Side-chain changes in a minibinder against a Hyphomicrobiales protein

The target is a soluble ligand binding domain-containing protein from Hyphomicrobiales, possibly just one domain of it. Its site consists of an exposed strand edge and the neighboring strands and loops.

Target sequence: MSKHASWILAISLAIGAAGCATTPTVTSETVIVAGVGAVEVERIDVEVVTINPATRIVVVRQGQYAWRVMVPEIFGDLNAIRPGDRLQIRRVEGALLGARRAKRGARPEIVYTEEVSAPRFQNLPDRFVERSLTLTAKFESFDPATGIVNYVGPAGPRTHRVVDPDIANDLRRLRRGDMVDLTFAEAIHVVRL

Starting 63-residue binder: MKKRTYRIRFERDEDGKEHITEVKVKEDDGEMKNVEALLEALKSKDLREALARILAAGFPMSI

Folding the sequences together gives this model.
């Protein structure tokens, strides 16, 4: 149960959680998304405690645990929510959806995109935000038996599990030291309860 | 606004440290524009801290 809250915990730590490394109660389930395959959808119910429109920092809580969340601008105006409101946050776990050898001579870069109701996640409600990230990384290894890829990203060594067989096939063609462009995507939906 | 794209470029210097050299932003179908004030604010920070500020904690396990 609590082992499934890693992305929420990471968000809390990055935004300044309420003084402790707490793991909120998160419900998760596996769903099939057309064009992507099986993905995990995480859900957490929270109560709004405070809203700062200028900084877009919203303090939320579950029970006695509270933490700060910065709401990206693409989610729109925050005046539709009030302290005391109950929200459900749904997150499709980020997935590696693309791996391509970087073009010779290309400069390392990060391309980050936020898009409302992006078409990649066809089976989700039509009012969600997709976040996609393409980054230039150095390929280290891929184990076809486990689906584990190791790479060095802009912030250091990273590991990711690949489940898409087309992506796995692309990774098998790489050699240690190749510069690659990796594309990840996740989706976030917030529902007022 | 329905879509926002950031393009961030970085280089490794002779000491092996990485730093941001470009930040561009595009909104919807608009033109990619340099954001000099953002680049200036971020260039004194290490790469991990700078990225955390831009991505609002998105993808911390991927970067």
């Amino acid at each position: 149960m609590s082992k499934h809250a890693s992305w929420i915990l990471a968000i809390s730590l990055a935004i300044g959680a309420a003084g402790c490394a707490t793991t909120p109660t998160v419900t998760s389930e596996t769903v099939i998304v057309a064009g992507v395959g099986a993905v995990e959808v995480e859900r957490i119910d929270v109560e709004v405690v405070t809203i700062n429109p200028a900084t877009r920092i919203v303090v939320v809580r579950q029970g006695q645990y509270a933490w700060r969340v910065m709401v990206p601008e693409i989610f729109g105006d925050l005046n539709a929510i009030r302290p005391g409101d109950r929200l459900q946050i749904r997150r499709v776990e980020g997935a590696l959806l693309g791996a391509r050898r970087a073009k010779r001579g290309a400069r390392p870069e990060i391309v980050y995109t936020e898009e409302v109701s992006a078409p990649r996640f066809q089976n989700l409600p039509d009012r969600f935000v997709e976040r996609s990230l393409t980054l230039t990384a150095k390929f280290e290894s891929f184990d076809p038996a486990t689906g584990i890829v190791n790479y060095v990203g802009p912030a250091g060594p990273r590991t990711h599990r690949v489940v898409d067989p087309d992506i796995a096939n692309d990774l098998r063609r790489l050699r240690r030291g190749d510069m690659v462009d990796l594309t990840f995507a996740e989706a976030i939906h917030v529902v007022r309860l | 606004m329905k879509k926002r794209t950031y393009r961030i470029r970085f280089e490794r210097d002779e000491d092996g440290k990485e730093h941001i050299t470009e930040v561009k932003v595009k909104e919807d179908d608009g033109e990619m524009k340099n954001v000099e004030a953002l680049l200036e604010a971020l260039k004194s920070k290490d790469l991990r801290e700078a990225l955390a500020r831009i991505l609002a904690a998105g993808f911390p396990m991927s970067i």

The binder's first strand pairs with target Ile110 through Val116, while its C-terminal end lies near target Leu133, Pro154 and Phe184. Nothing here is measured: the structures and all changes in binding come from computation. Mutations are always in the binder, and each step is compared with the baseline, the best design so far.

Step 1. Arg4Ile with Arg7Tyr makes predicted binding much weaker. Arg4 had a salt bridge to target Glu73 and a backbone hydrogen bond to Glu114, while Arg7 lay against target Glu109. Removing positive charge beside these acids may hurt, but the variant cannot be placed reliably, and neither mutation is tested alone.

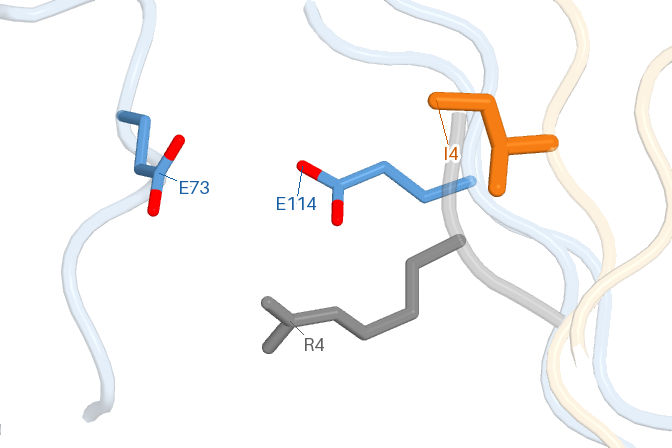
Arg4Ile near target Glu73 and Glu114, with the old side chain gray, the new one orange and target residues blue. In every panel, a dashed line is a polar contact in that particular model; the text goes by what most predictions agree on, which may be fewer bonds.

Step 2. Tyr6Ile with Glu18Val is disfavored by the calculation. Ile6 keeps both the backbone bond and the packing with target Tyr112, and Val18, like the glutamate, only grazes target Pro154. Binder Arg48 leaves target Ala155, while binder Arg12 gains a hydrogen bond to the backbone of target Gly153. These contacts offer no clear explanation.

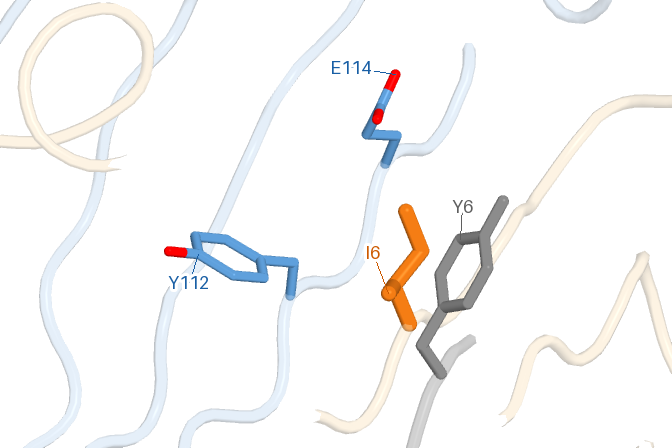
Tyr6Ile beside target Tyr112 and Glu114.

Step 3. Phe10Asp with Met61Thr is predicted to be very harmful. Phe10 covered target Pro108, Glu109, Ile110 and Pro154, whereas Met61 only brushed target Tyr151 and Arg158. No dependable pose emerges. Placing a carboxylate on a largely nonpolar patch next to a glutamate is the likelier culprit, though that is an inference.

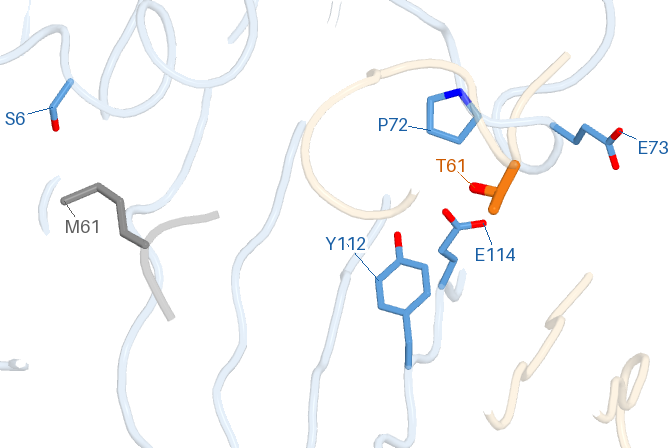
Met61Thr, with the variant overlaid on the earlier pose and target Pro72, Glu73 and Tyr112 among the residues drawn.

Step 4. Met32Phe is predicted to be harmless, with no real gain. Neither side chain at this loop position holds a lasting contact with the target. Binder Leu55 picks up target Leu133, but the baseline stays.

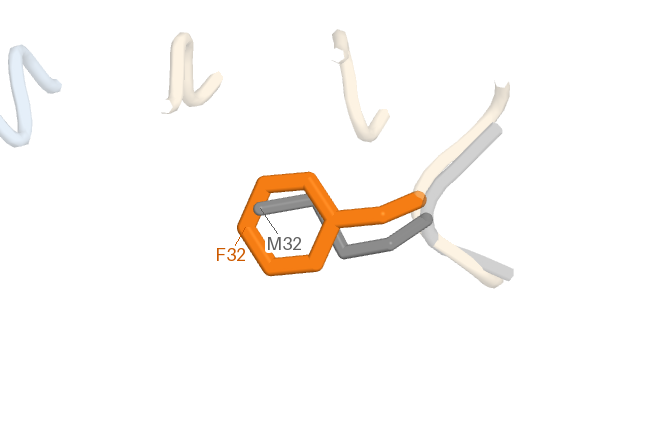
Met32Phe, with no target residue close enough to draw.

Step 5. Predicted binding is far weaker with Leu51Trp and Ile63Asn. Leu51, in the second helix, rested on target Ile110. The terminal Ile63 touched target Leu133 and Pro154 and bonded backbone to backbone with Ala155. Tryptophan may be too bulky, or asparagine too polar, but the variant's placement is too uncertain to tell.

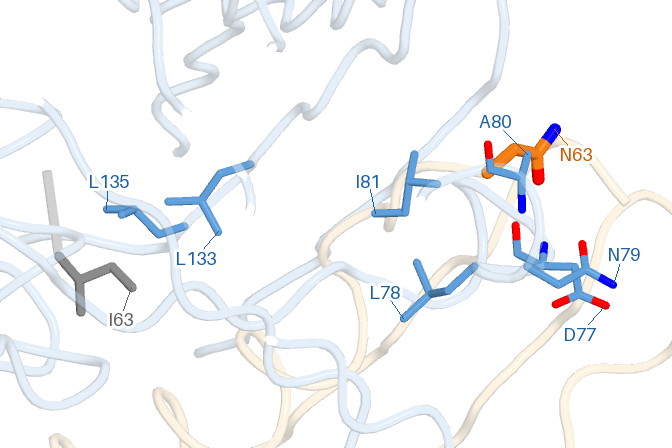
Ile63Asn, with the variant overlaid on the earlier pose and target Ile81, Leu133 and Leu135 among the residues drawn.

Step 6. The calculation disfavors Leu51Phe with Phe59Asp. Phe51 still meets target Ile110. Phe59, however, had nestled among target Tyr112, Arg131 to Leu133 and Phe184 to Glu186, and Asp59 finds no stable partner. The pose shifts, with binder Met61 reaching target Ala185 and Glu186 and binder Ile63 leaving Pro154. Losing the ring's broad nonpolar contact probably matters most.

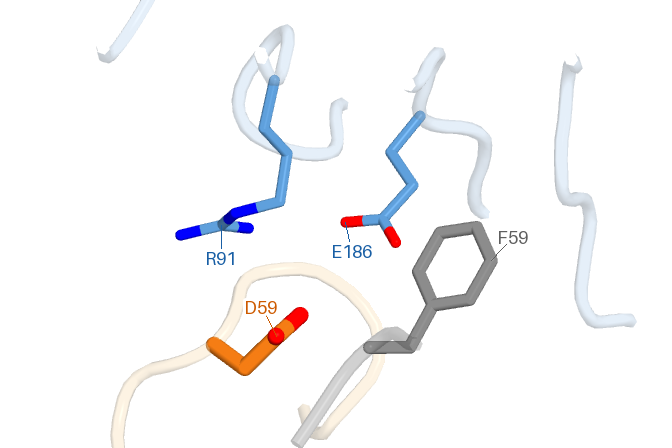
Phe59Asp near target Arg91 and Glu186, with the old binder overlaid on the new pose.

Step 7. Ser62Leu is predicted to be helpful and joins the baseline. Like serine, leucine hydrogen bonds through its backbone to target Tyr151 and touches Phe184, but its larger nonpolar side chain presumably suits this aromatic patch better. Binder Glu18, Leu55 and Met61 gain contacts with target Pro154, Leu133 and Arg158, respectively. The improvement comes despite binder Arg4 losing its salt bridge and Arg48 leaving target Ala155.

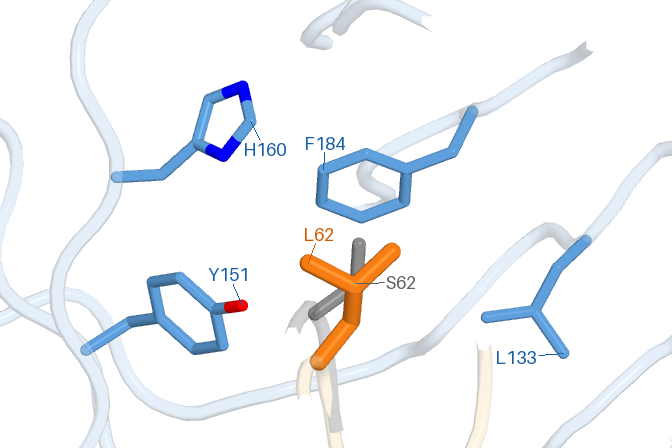
Ser62Leu among target Leu133, Tyr151, His160 and Phe184.

Step 8. Ile8Val with Ala52Thr weakens predicted binding. Val8 preserves the backbone bond to target Ile110, Thr52 gives up a marginal contact with target Met70, and binder Glu18 slips off target Pro154. The shorter side chain at position 8 may fill space less well, but the mutations are not separated.

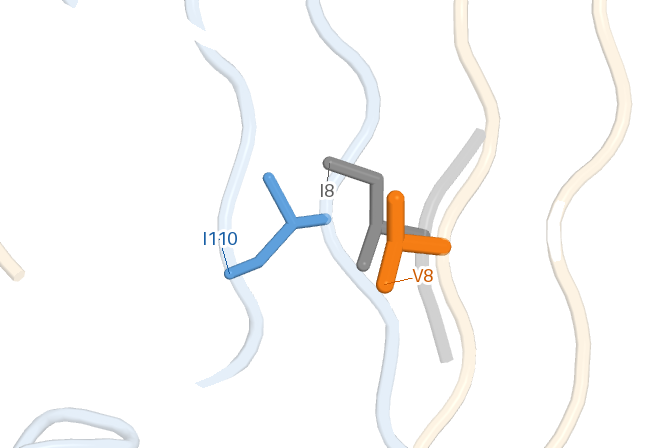
Ile8Val beside target Ile110.

Step 9. Arg53His leaves predicted binding about the same. Both residues merely skim target Met70 from the second helix. Binder Arg4 gains packing with target Glu73, binder Leu51 loses it with Ile110, and the mutation is not kept.

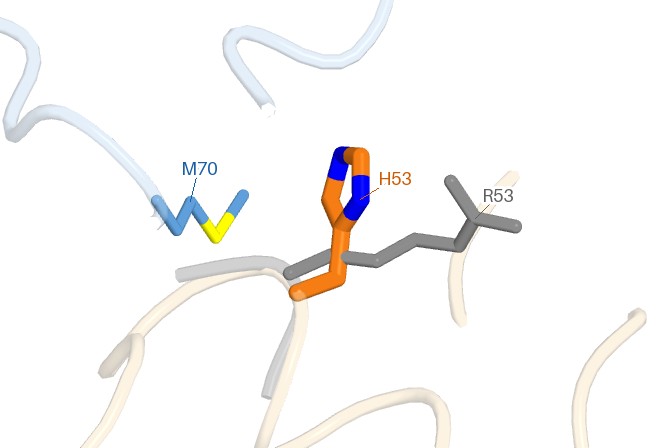
Arg53His near target Met70.

Step 10. Tyr6Leu with Phe59Asn is predicted to be harmful. Leu6 retains the backbone bond to target Tyr112 but not the packing. Asn59 abandons the phenylalanine's pocket and hydrogen bonds to target Glu93. The pose moves, and binder Leu55 loses target Arg131 and Leu133. As in step 6, a small polar residue seems a poor substitute at position 59, although Leu6 may share the cost.

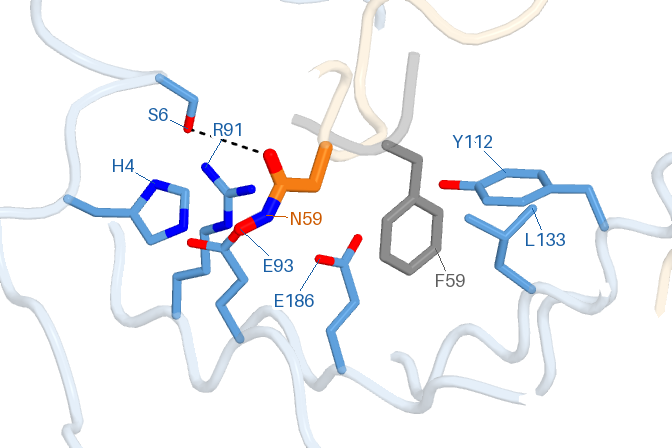
Phe59Asn with target Glu93, Tyr112, Leu133 and Glu186 among the residues drawn.

Step 11. Ile8Thr, on its own, is disfavored by the calculation. Threonine keeps the strand pairing and even adds a hydrogen bond to the backbone of target Ile110. Binder Arg4 regains its salt bridge, while Glu18 again loses target Pro154. Together with the valine result, this suggests that isoleucine's nonpolar bulk is worth more here than an extra polar bond.

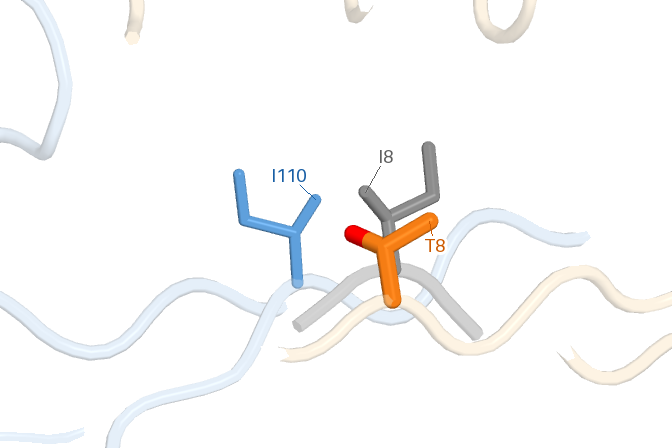
Ile8Thr beside target Ile110.

Step 12. Predicted binding is stronger with Glu18Met and Leu55Met, and both are carried forward. Met18, on the second strand, reaches target Pro108 as well as Pro154, and a flexible nonpolar chain plausibly suits prolines better than a charged one. Met55 keeps target Tyr112 and the backbone bond to Arg131 but loses Leu133, which binder Leu62 now touches. The credit cannot be divided.

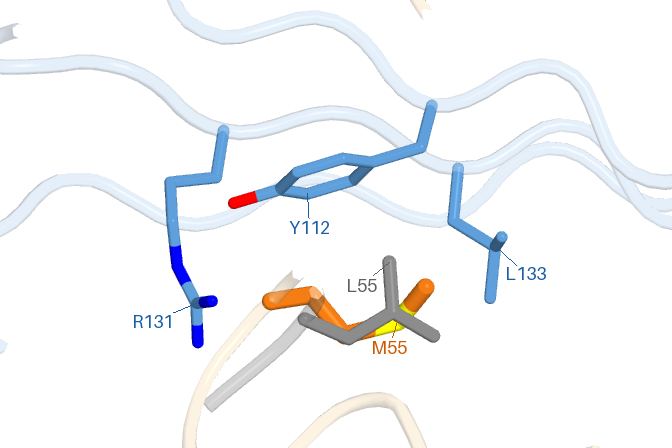
Leu55Met among target Tyr112, Arg131 and Leu133.

Step 13. Lys2Gly is predicted to be harmful. The backbone bond to target Val116 survives, though binder Arg4 no longer leans on target Glu73. Glycine may loosen the start of the pairing strand, but the contacts alone do not establish that.

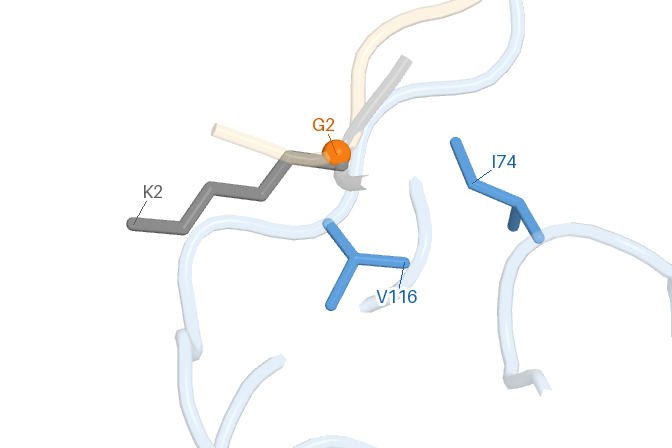
Lys2Gly near target Ile74 and Val116.

Step 14. Met61Lys with Ile63Ser is strongly disfavored by the calculation. Ile63 had fitted among target Ile110, Leu133, Leu135 and Pro154, with its backbone bonded to Ala155. Ser63 makes only a backbone bond to target Arg158. Lys61 trades target Leu9 and Arg158 for His160, Phe184 and a salt bridge to Glu93. The binder shifts, pulling its Phe59 off target Tyr112. The new charge pair apparently cannot replace the hydrophobic anchor.

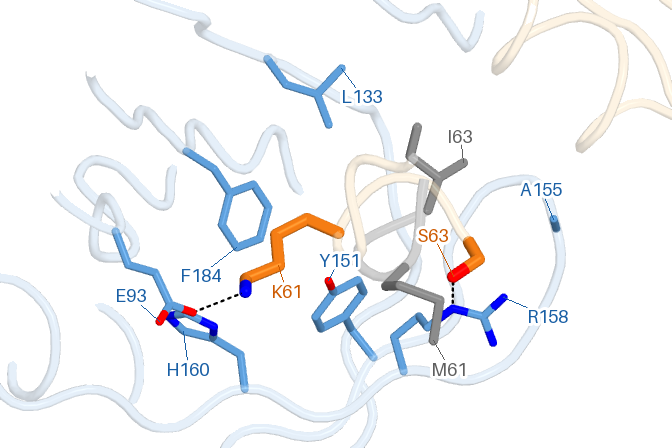
Ile63Ser and Met61Lys near target Glu93, Leu133, Arg158, His160 and Phe184.

Step 15. Ala56Gly with Ala57Glu is favored by the calculation, and both enter the baseline. In this loop, Gly56 stays at the fringe of target Met70 and Arg131. Ala57 had touched target Ile8 and Leu9 and bonded through its backbone to Arg131, whereas Glu57 forms a salt bridge with target Arg68. Binder Met55 also recovers target Leu133. The charge pairing is a plausible cause, perhaps aided by glycine's flexibility, but neither mutation is isolated.

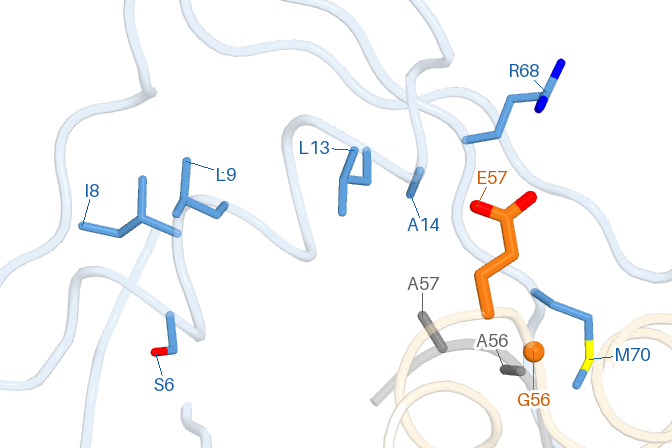
Ala57Glu and Ala56Gly near target Ile8, Leu9, Arg68 and Met70.

Step 16. With Thr5Trp and Tyr6Thr, predicted binding is much weaker. Trp5 lies against target Thr113 but loses threonine's hydrogen bond to it. Thr6 still pairs with and touches target Tyr112, yet binder Ile54 loses that residue. Binder Lys3 gains a salt bridge to target Glu115. The lost hydrogen bond and reduced cover over Tyr112 may both contribute.

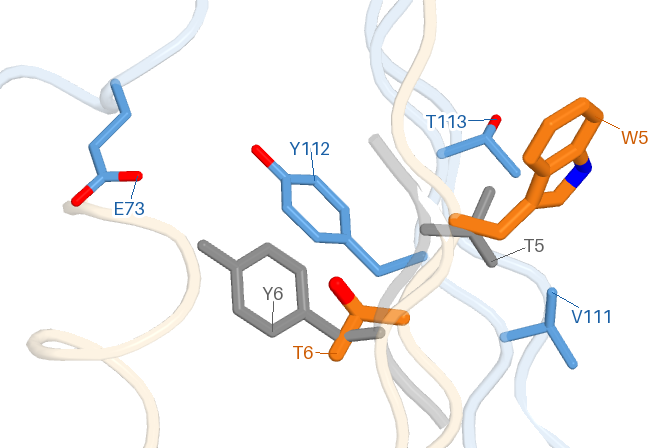
Tyr6Thr and Thr5Trp beside target Val111, Tyr112 and Thr113.

The best design is the one from step 15, carrying Glu18Met, Leu55Met, Ala56Gly, Ala57Glu and Ser62Leu. Its predicted binding is far stronger than that of the start, and its interface is modelled with confidence.

Final sequence: MKKRTYRIRFERDEDGKMHITEVKVKEDDGEMKNVEALLEALKSKDLREALARIMGEGFPMLI

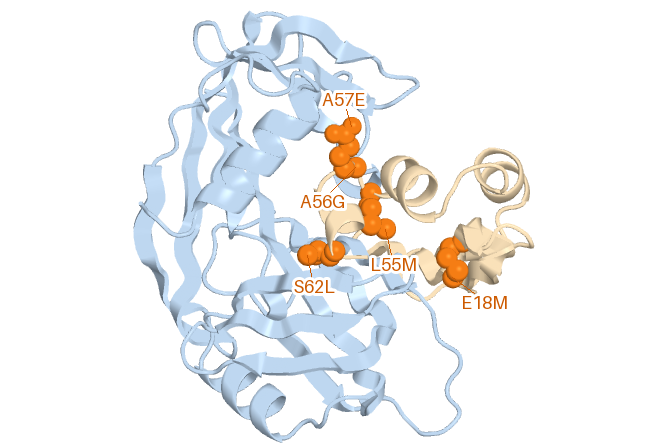
The final complex, with the target pale blue, the binder pale orange and side chains that differ from the start as orange spheres.

For this target, the predictions favor a strand paired along target Ile110 to Val116, backed by nonpolar side chains. On the binder, that means isoleucine at 8, aromatic rings at 6, 10 and 59, leucine at 62 against target Phe184, and isoleucine at 63 against target Leu133 and Pro154. Methionines at 18 and 55 also fit. Around this core, the favored design places binder Arg4, Arg7 and Arg9 by target Glu73 and Glu109, binder Thr5 by target Thr113, and binder Glu57 by target Arg68. Binder positions 32 and 53 tolerate the changes tried.

The calculations argue against glycine at binder position 2 and against shrinking the hydrophobic anchors or making them polar, even when a new hydrogen bond or salt bridge results. Only positions 2, 8 and 62 show gains or losses from single mutations, so the other preferences are less certain.